Engineer: The target is a RelE/StbE family addiction module toxin, and the binder is a nanobody.

Target sequence: MLNAEYTKAFQRDIKRLKRKHVDFTELKNVIRLVLEDTDEAKETLRRRHRAHRLQGGEWERVVECHVGNAGDWLAVWIREDGTAWFLRTGTHEEIFGN

Starting nanobody: QLQLQESGPGLVKPSETLSLTCTVSGGSVSDPFYIWGWIRQPPGKGLEWIGHIFLGNATGYEPSLENRVTISVDTSKNQFSLKLSSVTAADTAVYYCARYDLRTETYHRGQGTLVTVSS

Computed backbone of the complex, before any changes:
């Protein structure tokens, strides 16, 4: 089971989402699966949440997934030395701009 | 110690492409904890966000500039760049590259470079 770390940017994203009164059930499930770090949890992230590593050796530690089935809601994290760092969550525009 | 250094021509003719490079030392453009961006300050005006790049290829641009701007990363040179096409006198400004730290929400800017658009 991985340790969890949350960037200040991620925490700010959560505050923004709370103000919009979104349902956090699926994001909580994503976080739980990431921290479990079992082969079964990773397969659930790939199948249910379309999780994938970014292209290229420099960014292969970074994973992006879709939190829900509909809408534009992403979560981005990195795995580093037994820790999962949650970088950002929100729409593509909120995370990347435009 | 992190350093961000802007480089490129200080004078650009109208209708041409403004091209700047930011050279990063004391850090890596491929570090996923950072977002890399460009900001400018026209004479007598406030700072204006141009755009940024995250994770090597995820770009966001100021909507009014979106059709003229490209930001890209060259990991082999540890650089990122700005191209702004079809420039006019309104694009005269001091241009800064910047790094945003996701962990702390702090910014670091370069020294800035003046670009003048003139015949």

Where do they meet?

Analyst: At a largely hydrophobic site spanning the target's strands, helices and loops. CDR1 lies against target I78, W85 and L87, CDR2 against W59, I95 and F96, and CDR3 against the helix bearing K8, A9 and R12. Numbering runs sequentially along each chain, with no antibody scheme. Every structure and change in binding here is predicted rather than measured.

Engineer: With the starting design as the incumbent, what does L55Y+Y61F+E105G do?

Analyst: The modelled interface deteriorates sharply. In the incumbent's CDR2, L55 nestles among target L54, W59, V62 and F96, and Y61 hydrogen-bonds through its backbone to target N98. In CDR3, E105 forms a salt bridge with target R12. Glycine cannot keep that bridge and tyrosine may crowd the patch, but the mutant has no reliable pose to show which matters.

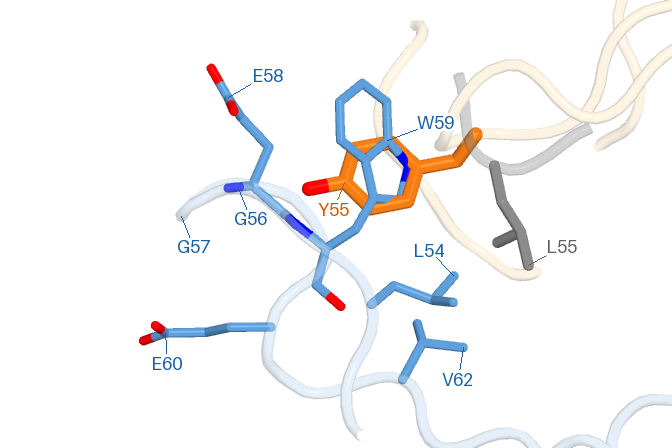
L55Y overlaid on the incumbent near target L54, W59 and V62, with the old side chain gray, the new one orange and target residues blue. These views use one predicted model apiece and draw its polar contacts as dashes; some don't hold up in repeat predictions, and the text doesn't count them.

Engineer: What about H52W+F54I+A58I, all in CDR2?

Analyst: The modelled interaction gets much weaker. Binder F54 normally rests on target I95 and binder A58 on target F96, while binder H52 grazes F96 and G97. The new arrangement is uncertain; added bulk at 52 and 58 or the lost ring at 54 could each contribute.

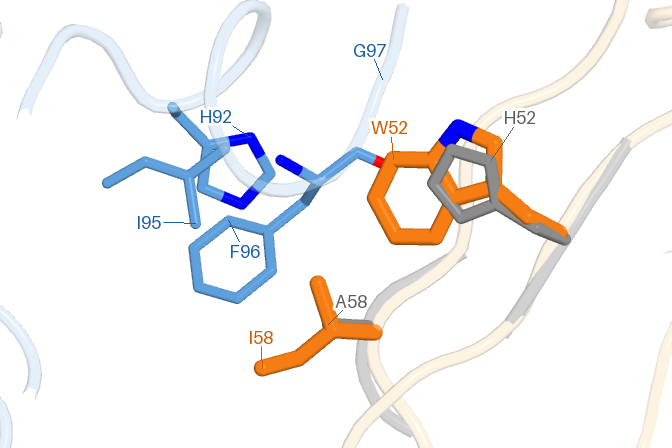
H52W and A58I overlaid on the incumbent, beside target H92, I95, F96 and G97.

Engineer: And H52L alone?

Analyst: Again the modelled interface deteriorates greatly. Histidine's faint contact with target F96 and G97 doesn't explain so large a loss, and the mutant cannot be placed reliably. Its polarity or flat shape may help organize CDR2.

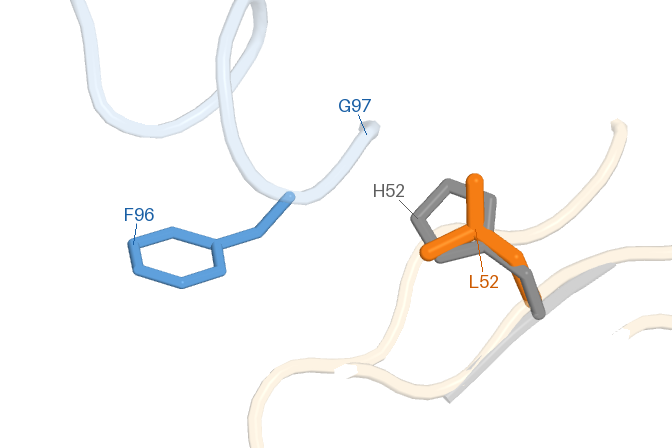
H52L on the incumbent's pose, next to target F96 and G97.

Engineer: How does Y100P in CDR3 fare?

Analyst: It leaves the modelled interaction far weaker. The tyrosine only brushes target R12, so the effect may be indirect. Proline restricts the backbone and lacks an amide hydrogen, which could distort CDR3, though no dependable pose confirms this.

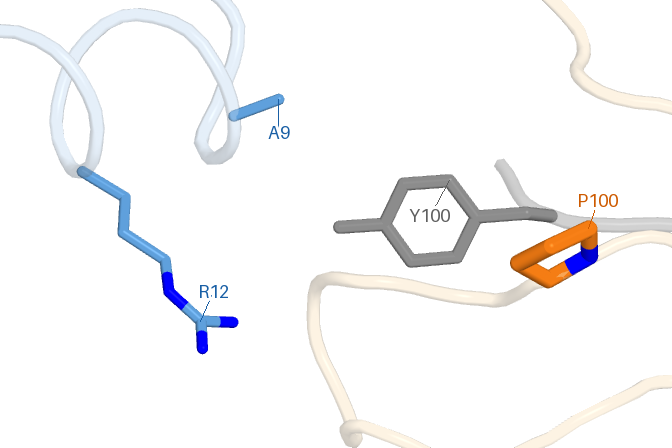
Y100P overlaid on the incumbent, near target A9 and R12.

Engineer: What happens with L55W+G60N in CDR2?

Analyst: The modelled interface deteriorates. Tryptophan may be too large for leucine's place beside target W59 and V62, and asparagine adds a side chain where glycine skims target F96, G97 and N98. The pose is uncertain, and the two effects can't be separated.

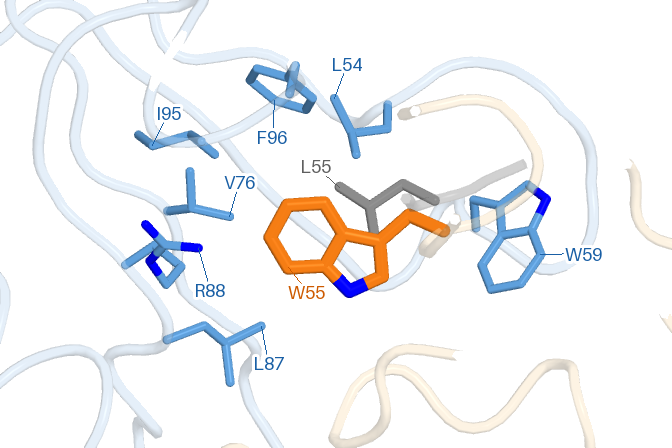
L55W with target residues including L54, W59, I95 and F96.

Engineer: Suppose only the glycine changes, as G60L.

Analyst: The modelled interaction gets weaker. Leucine's contacts are unresolved, but glycine plausibly lets the binder's backbone approach target F96 through N98 more closely than a larger residue can.

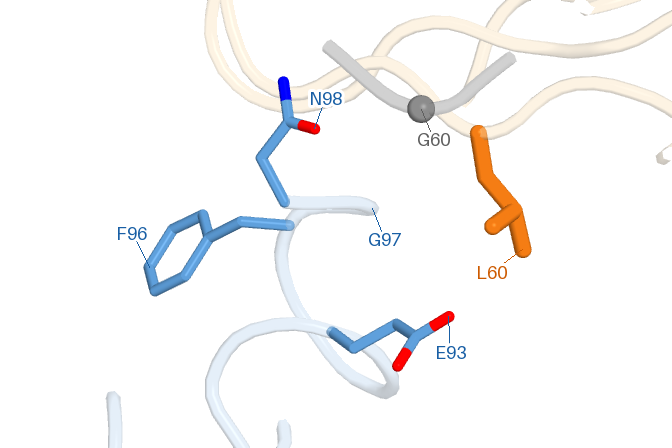
G60L beside target E93, F96, G97 and N98.

Engineer: What does L102D+E105S do in CDR3?

Analyst: There is a large deterioration in the modelled interface. Binder L102 lies against target T7 and A9, with backbone-to-backbone hydrogen bonds to K8 and A9. Aspartate puts a charge in that snug spot, while serine gives up the salt bridge to target R12. Either could be costly, and no trustworthy pose emerges.

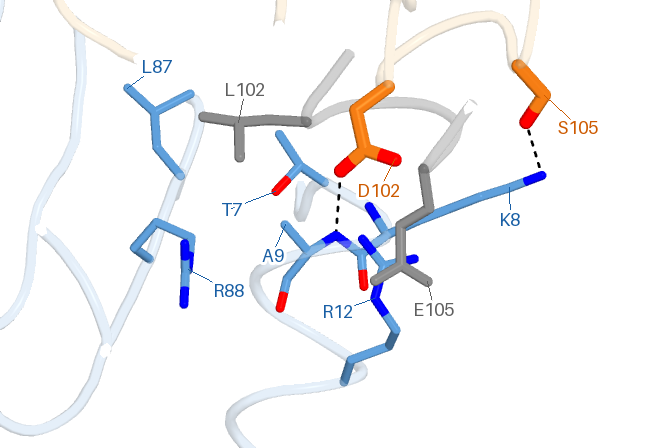
L102D and E105S with target T7, K8, A9 and R12.

Engineer: And L102I?

Analyst: That weakens the modelled interaction. Isoleucine is similarly hydrophobic but branches nearer the backbone, which might disturb the hydrogen bonds to target K8 and A9. Its placement is uncertain, but shape seems to matter here.

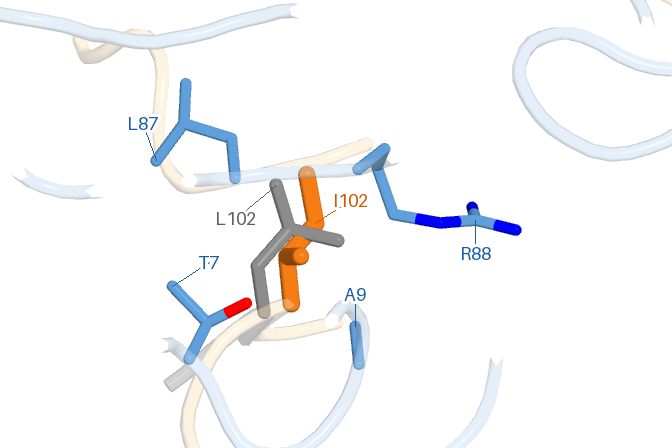
L102I on the incumbent's pose, among target T7, A9, L87 and R88.

Engineer: What about I35L in CDR1?

Analyst: The modelled interface is essentially unchanged, so the incumbent stays. Isoleucine only just reaches target R88, and leucine makes no consistent contact. Neither side chain can hydrogen-bond with arginine, which may be why the exchange matters so little.

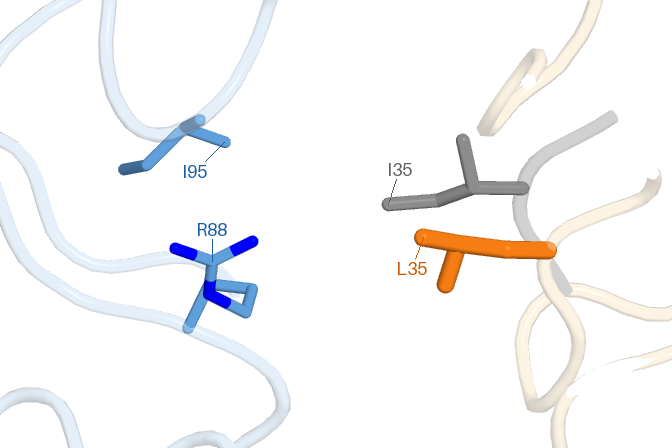
I35L near target R88 and I95.

Engineer: Back in CDR2, how does G60D do?

Analyst: The modelled interaction is weaker. Aspartate brings bulk and charge to glycine's position near target F96, G97 and N98, and its own contacts can't be assigned. Taken with leucine, and less directly asparagine, this suggests there is little room for a side chain.

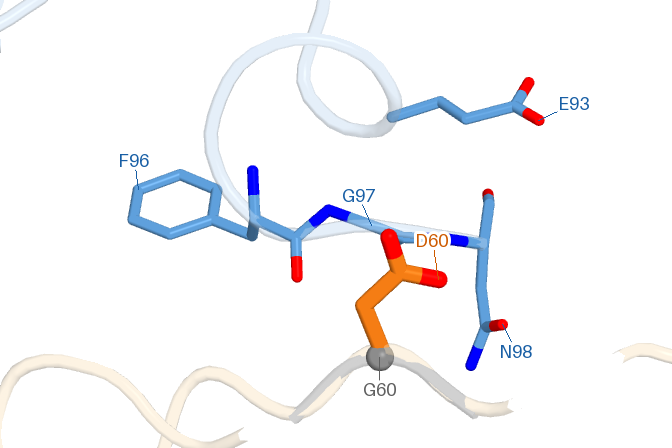
G60D overlaid on the incumbent, beside target E93, F96, G97 and N98.

Engineer: What does F54W do in the same loop?

Analyst: The modelled interaction gets much stronger, and this mutant becomes the incumbent. Phenylalanine leans on target I95; tryptophan keeps that contact and also reaches V76, L87, R88 and F96. Its larger ring system appears to fill a mostly hydrophobic space between the target's strands and helix. As the only replacement, it earns the credit.

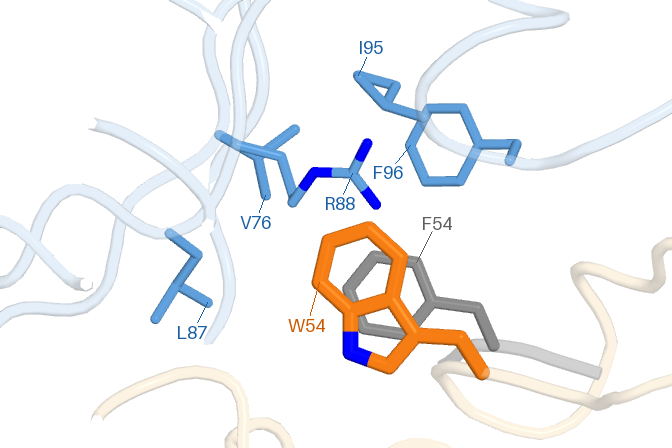
F54W among target V76, L87, R88, I95 and F96.

Engineer: Carrying F54W forward, what about S28I+P32F in CDR1?

Analyst: The modelled interface deteriorates badly. Binder position 28 has no lasting contact either way. Proline at 32 touches target V62, and phenylalanine extends this to target R61 and I78, but binder W54 loses its contact with target V76. The new ring may shift the binder, or the loop may miss proline's rigidity. More local contact need not mean a better overall fit.

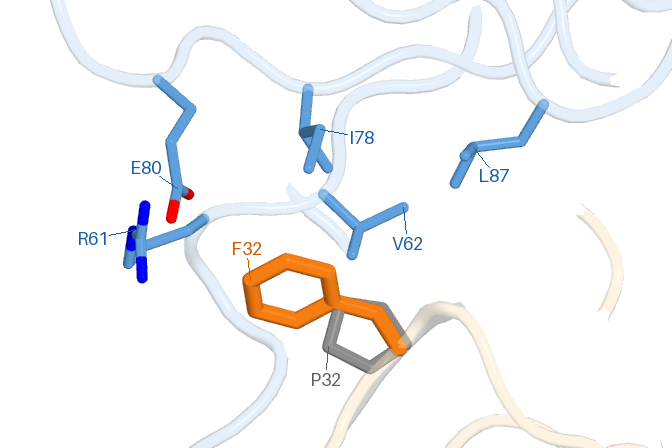
P32F with target R61, V62, I78, E80 and L87.

Engineer: How about Y61F+R103L+E105D, across CDR2 and CDR3?

Analyst: A far weaker modelled interaction results. Binder Y61 now only grazes target N98, whereas binder R103 lies against target W85 and shares a backbone hydrogen bond with K8. Leucine may fit there poorly, and aspartate, though still acidic, may be too short to pair well with target R12. Without a settled pose, the blame can't be divided.

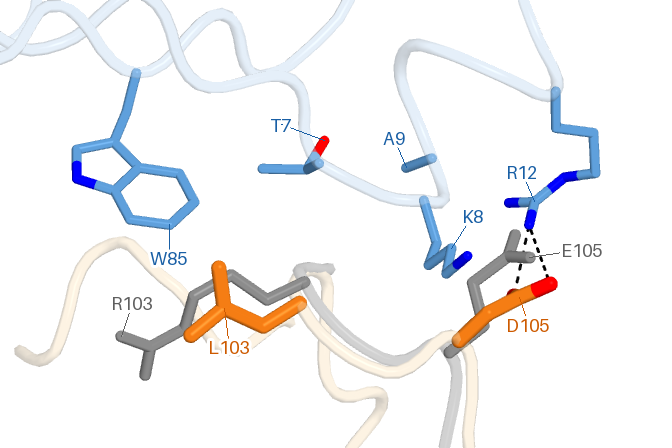
E105D and R103L with target T7, K8, A9, R12 and W85.

Engineer: And F33E+E105I, in CDR1 and CDR3?

Analyst: The modelled interface deteriorates severely. Binder F33 sits among target T7, I78, W85 and L87, mostly nonpolar surroundings where burying glutamate is probably expensive. Isoleucine at 105 also cannot form the salt bridge to target R12. Both explanations are inferences, since the mutant's position is unclear.

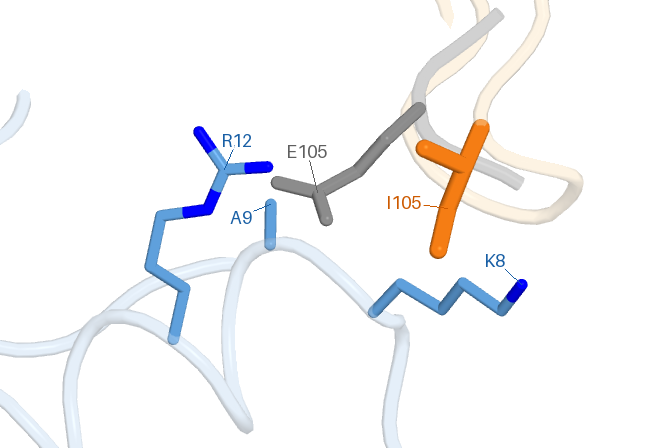
E105I on the incumbent's pose, beside target K8, A9 and R12.

Engineer: P32Q+A58F+L102N puts one replacement in each CDR. What follows?

Analyst: The modelled interaction weakens greatly. The original residues meet target V62, F96, and the group T7, A9 and R88, respectively. Two nonpolar side chains become polar and a small one becomes bulky. Any of these might spoil the fit, and the new contacts can't be read with confidence.

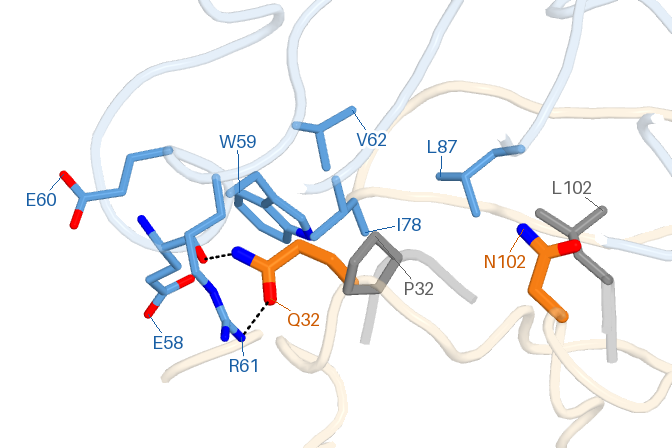
P32Q and L102N with target residues including W59, V62, I78 and L87.

Engineer: What about P32S+F33L+G56L, in CDR1 and CDR2?

Analyst: The modelled interface deteriorates by a wide margin. Serine may loosen the loop over target V62, leucine at 33 lacks the ring that covers target I78, W85 and L87, and leucine at 56 adds bulk where glycine skims target W59. No firm pose distinguishes these possibilities.

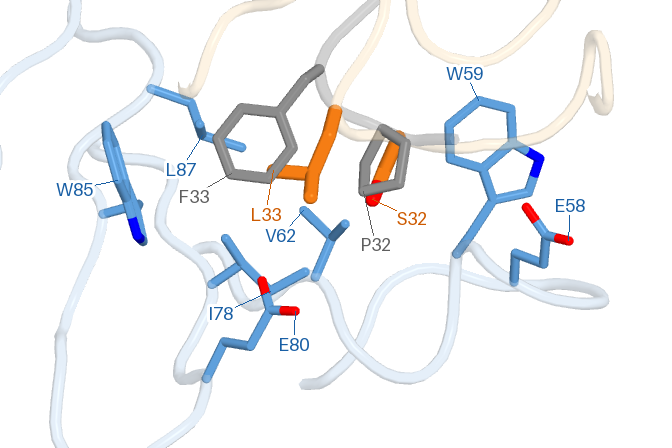
F33L and P32S with target W59, V62, I78, W85 and L87.

Engineer: In those same loops, what does I35Y+A58N do?

Analyst: The modelled interface improves, making this mutant the incumbent. Where isoleucine scarcely reaches target R88, tyrosine hydrogen-bonds to it and to the backbone of target I95. Asparagine at 58 keeps alanine's contact with target F96. Tyrosine's reach and hydroxyl, both missing in the neutral I35L, offer a likely explanation, although neither replacement appears alone.

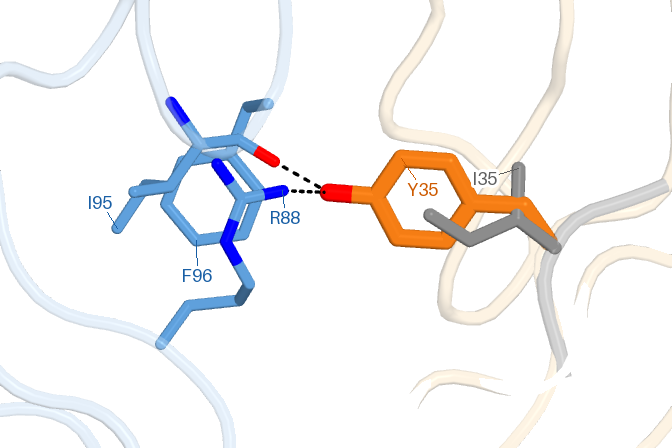
I35Y with target R88, I95 and F96.

Engineer: From there, how does S28T+L55V+N58Q fare?

Analyst: The modelled interaction gets stronger, and this mutant takes over as the incumbent. Binder T28, like serine, has no regular target partner. Valine at 55 keeps leucine's contacts with target L54, W59 and V62, and glutamine at 58 stays against target F96. A subtler fit is possible, but these unchanged contacts don't explain the gain or single out a replacement.

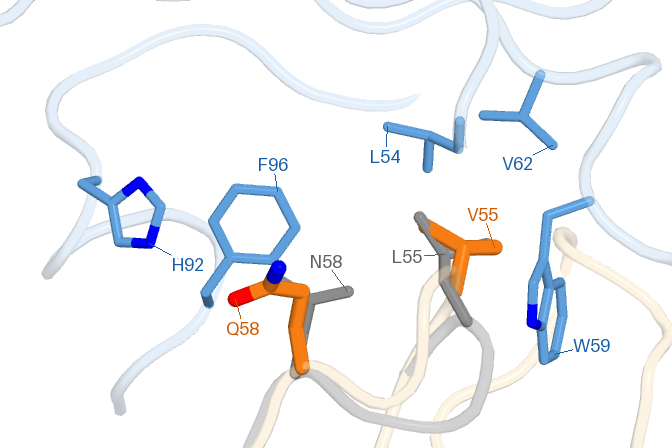
L55V and N58Q with target L54, W59, V62, H92 and F96.

Engineer: Which design is best overall?

Analyst: That incumbent, which carries S28T+I35Y+F54W+L55V+A58Q relative to the start and has a far stronger modelled interaction.

Its sequence: QLQLQESGPGLVKPSETLSLTCTVSGGTVSDPFYYWGWIRQPPGKGLEWIGHIWVGNQTGYEPSLENRVTISVDTSKNQFSLKLSSVTAADTAVYYCARYDLRTETYHRGQGTLVTVSS

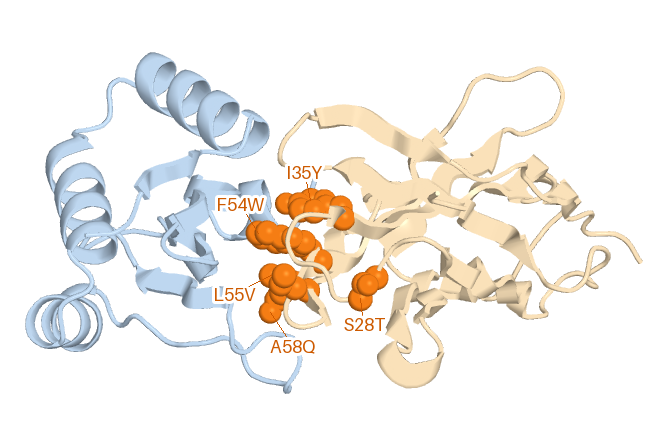
The whole final complex, with the target pale blue, the binder pale orange and side chains that differ from the start as orange spheres.

Engineer: So what does this target want from a binder?

Analyst: The predictions favor a hydrophobic center supported by well-placed polar contacts. The clearest preference is tryptophan at binder position 54, against target V76, L87, R88 and F96. Around it, the best design has an aromatic F33 over the target's strands, a compact P32, and a modest aliphatic side chain at 55 beside target W59 and V62.

Among polar residues, they favor tyrosine at binder 35 for hydrogen bonds to target R88 and the I95 backbone, glutamine at 58 against target F96, and glutamate at 105 to pair with target R12. Binder L102 and R103 hold CDR3 against the backbone around target K8. In the best design, binder H52 and the backbone of G60 both hydrogen-bond to the backbone of target F96, which supports keeping them.

Single replacements argue against leucine at binder 52, leucine or aspartate at 60, proline at 100 and isoleucine at 102. The predictions also disfavor large aromatics at 32 or 55, losing the ring at 33 and giving up glutamate at 105, though less certainly, because those replacements only appear in combination.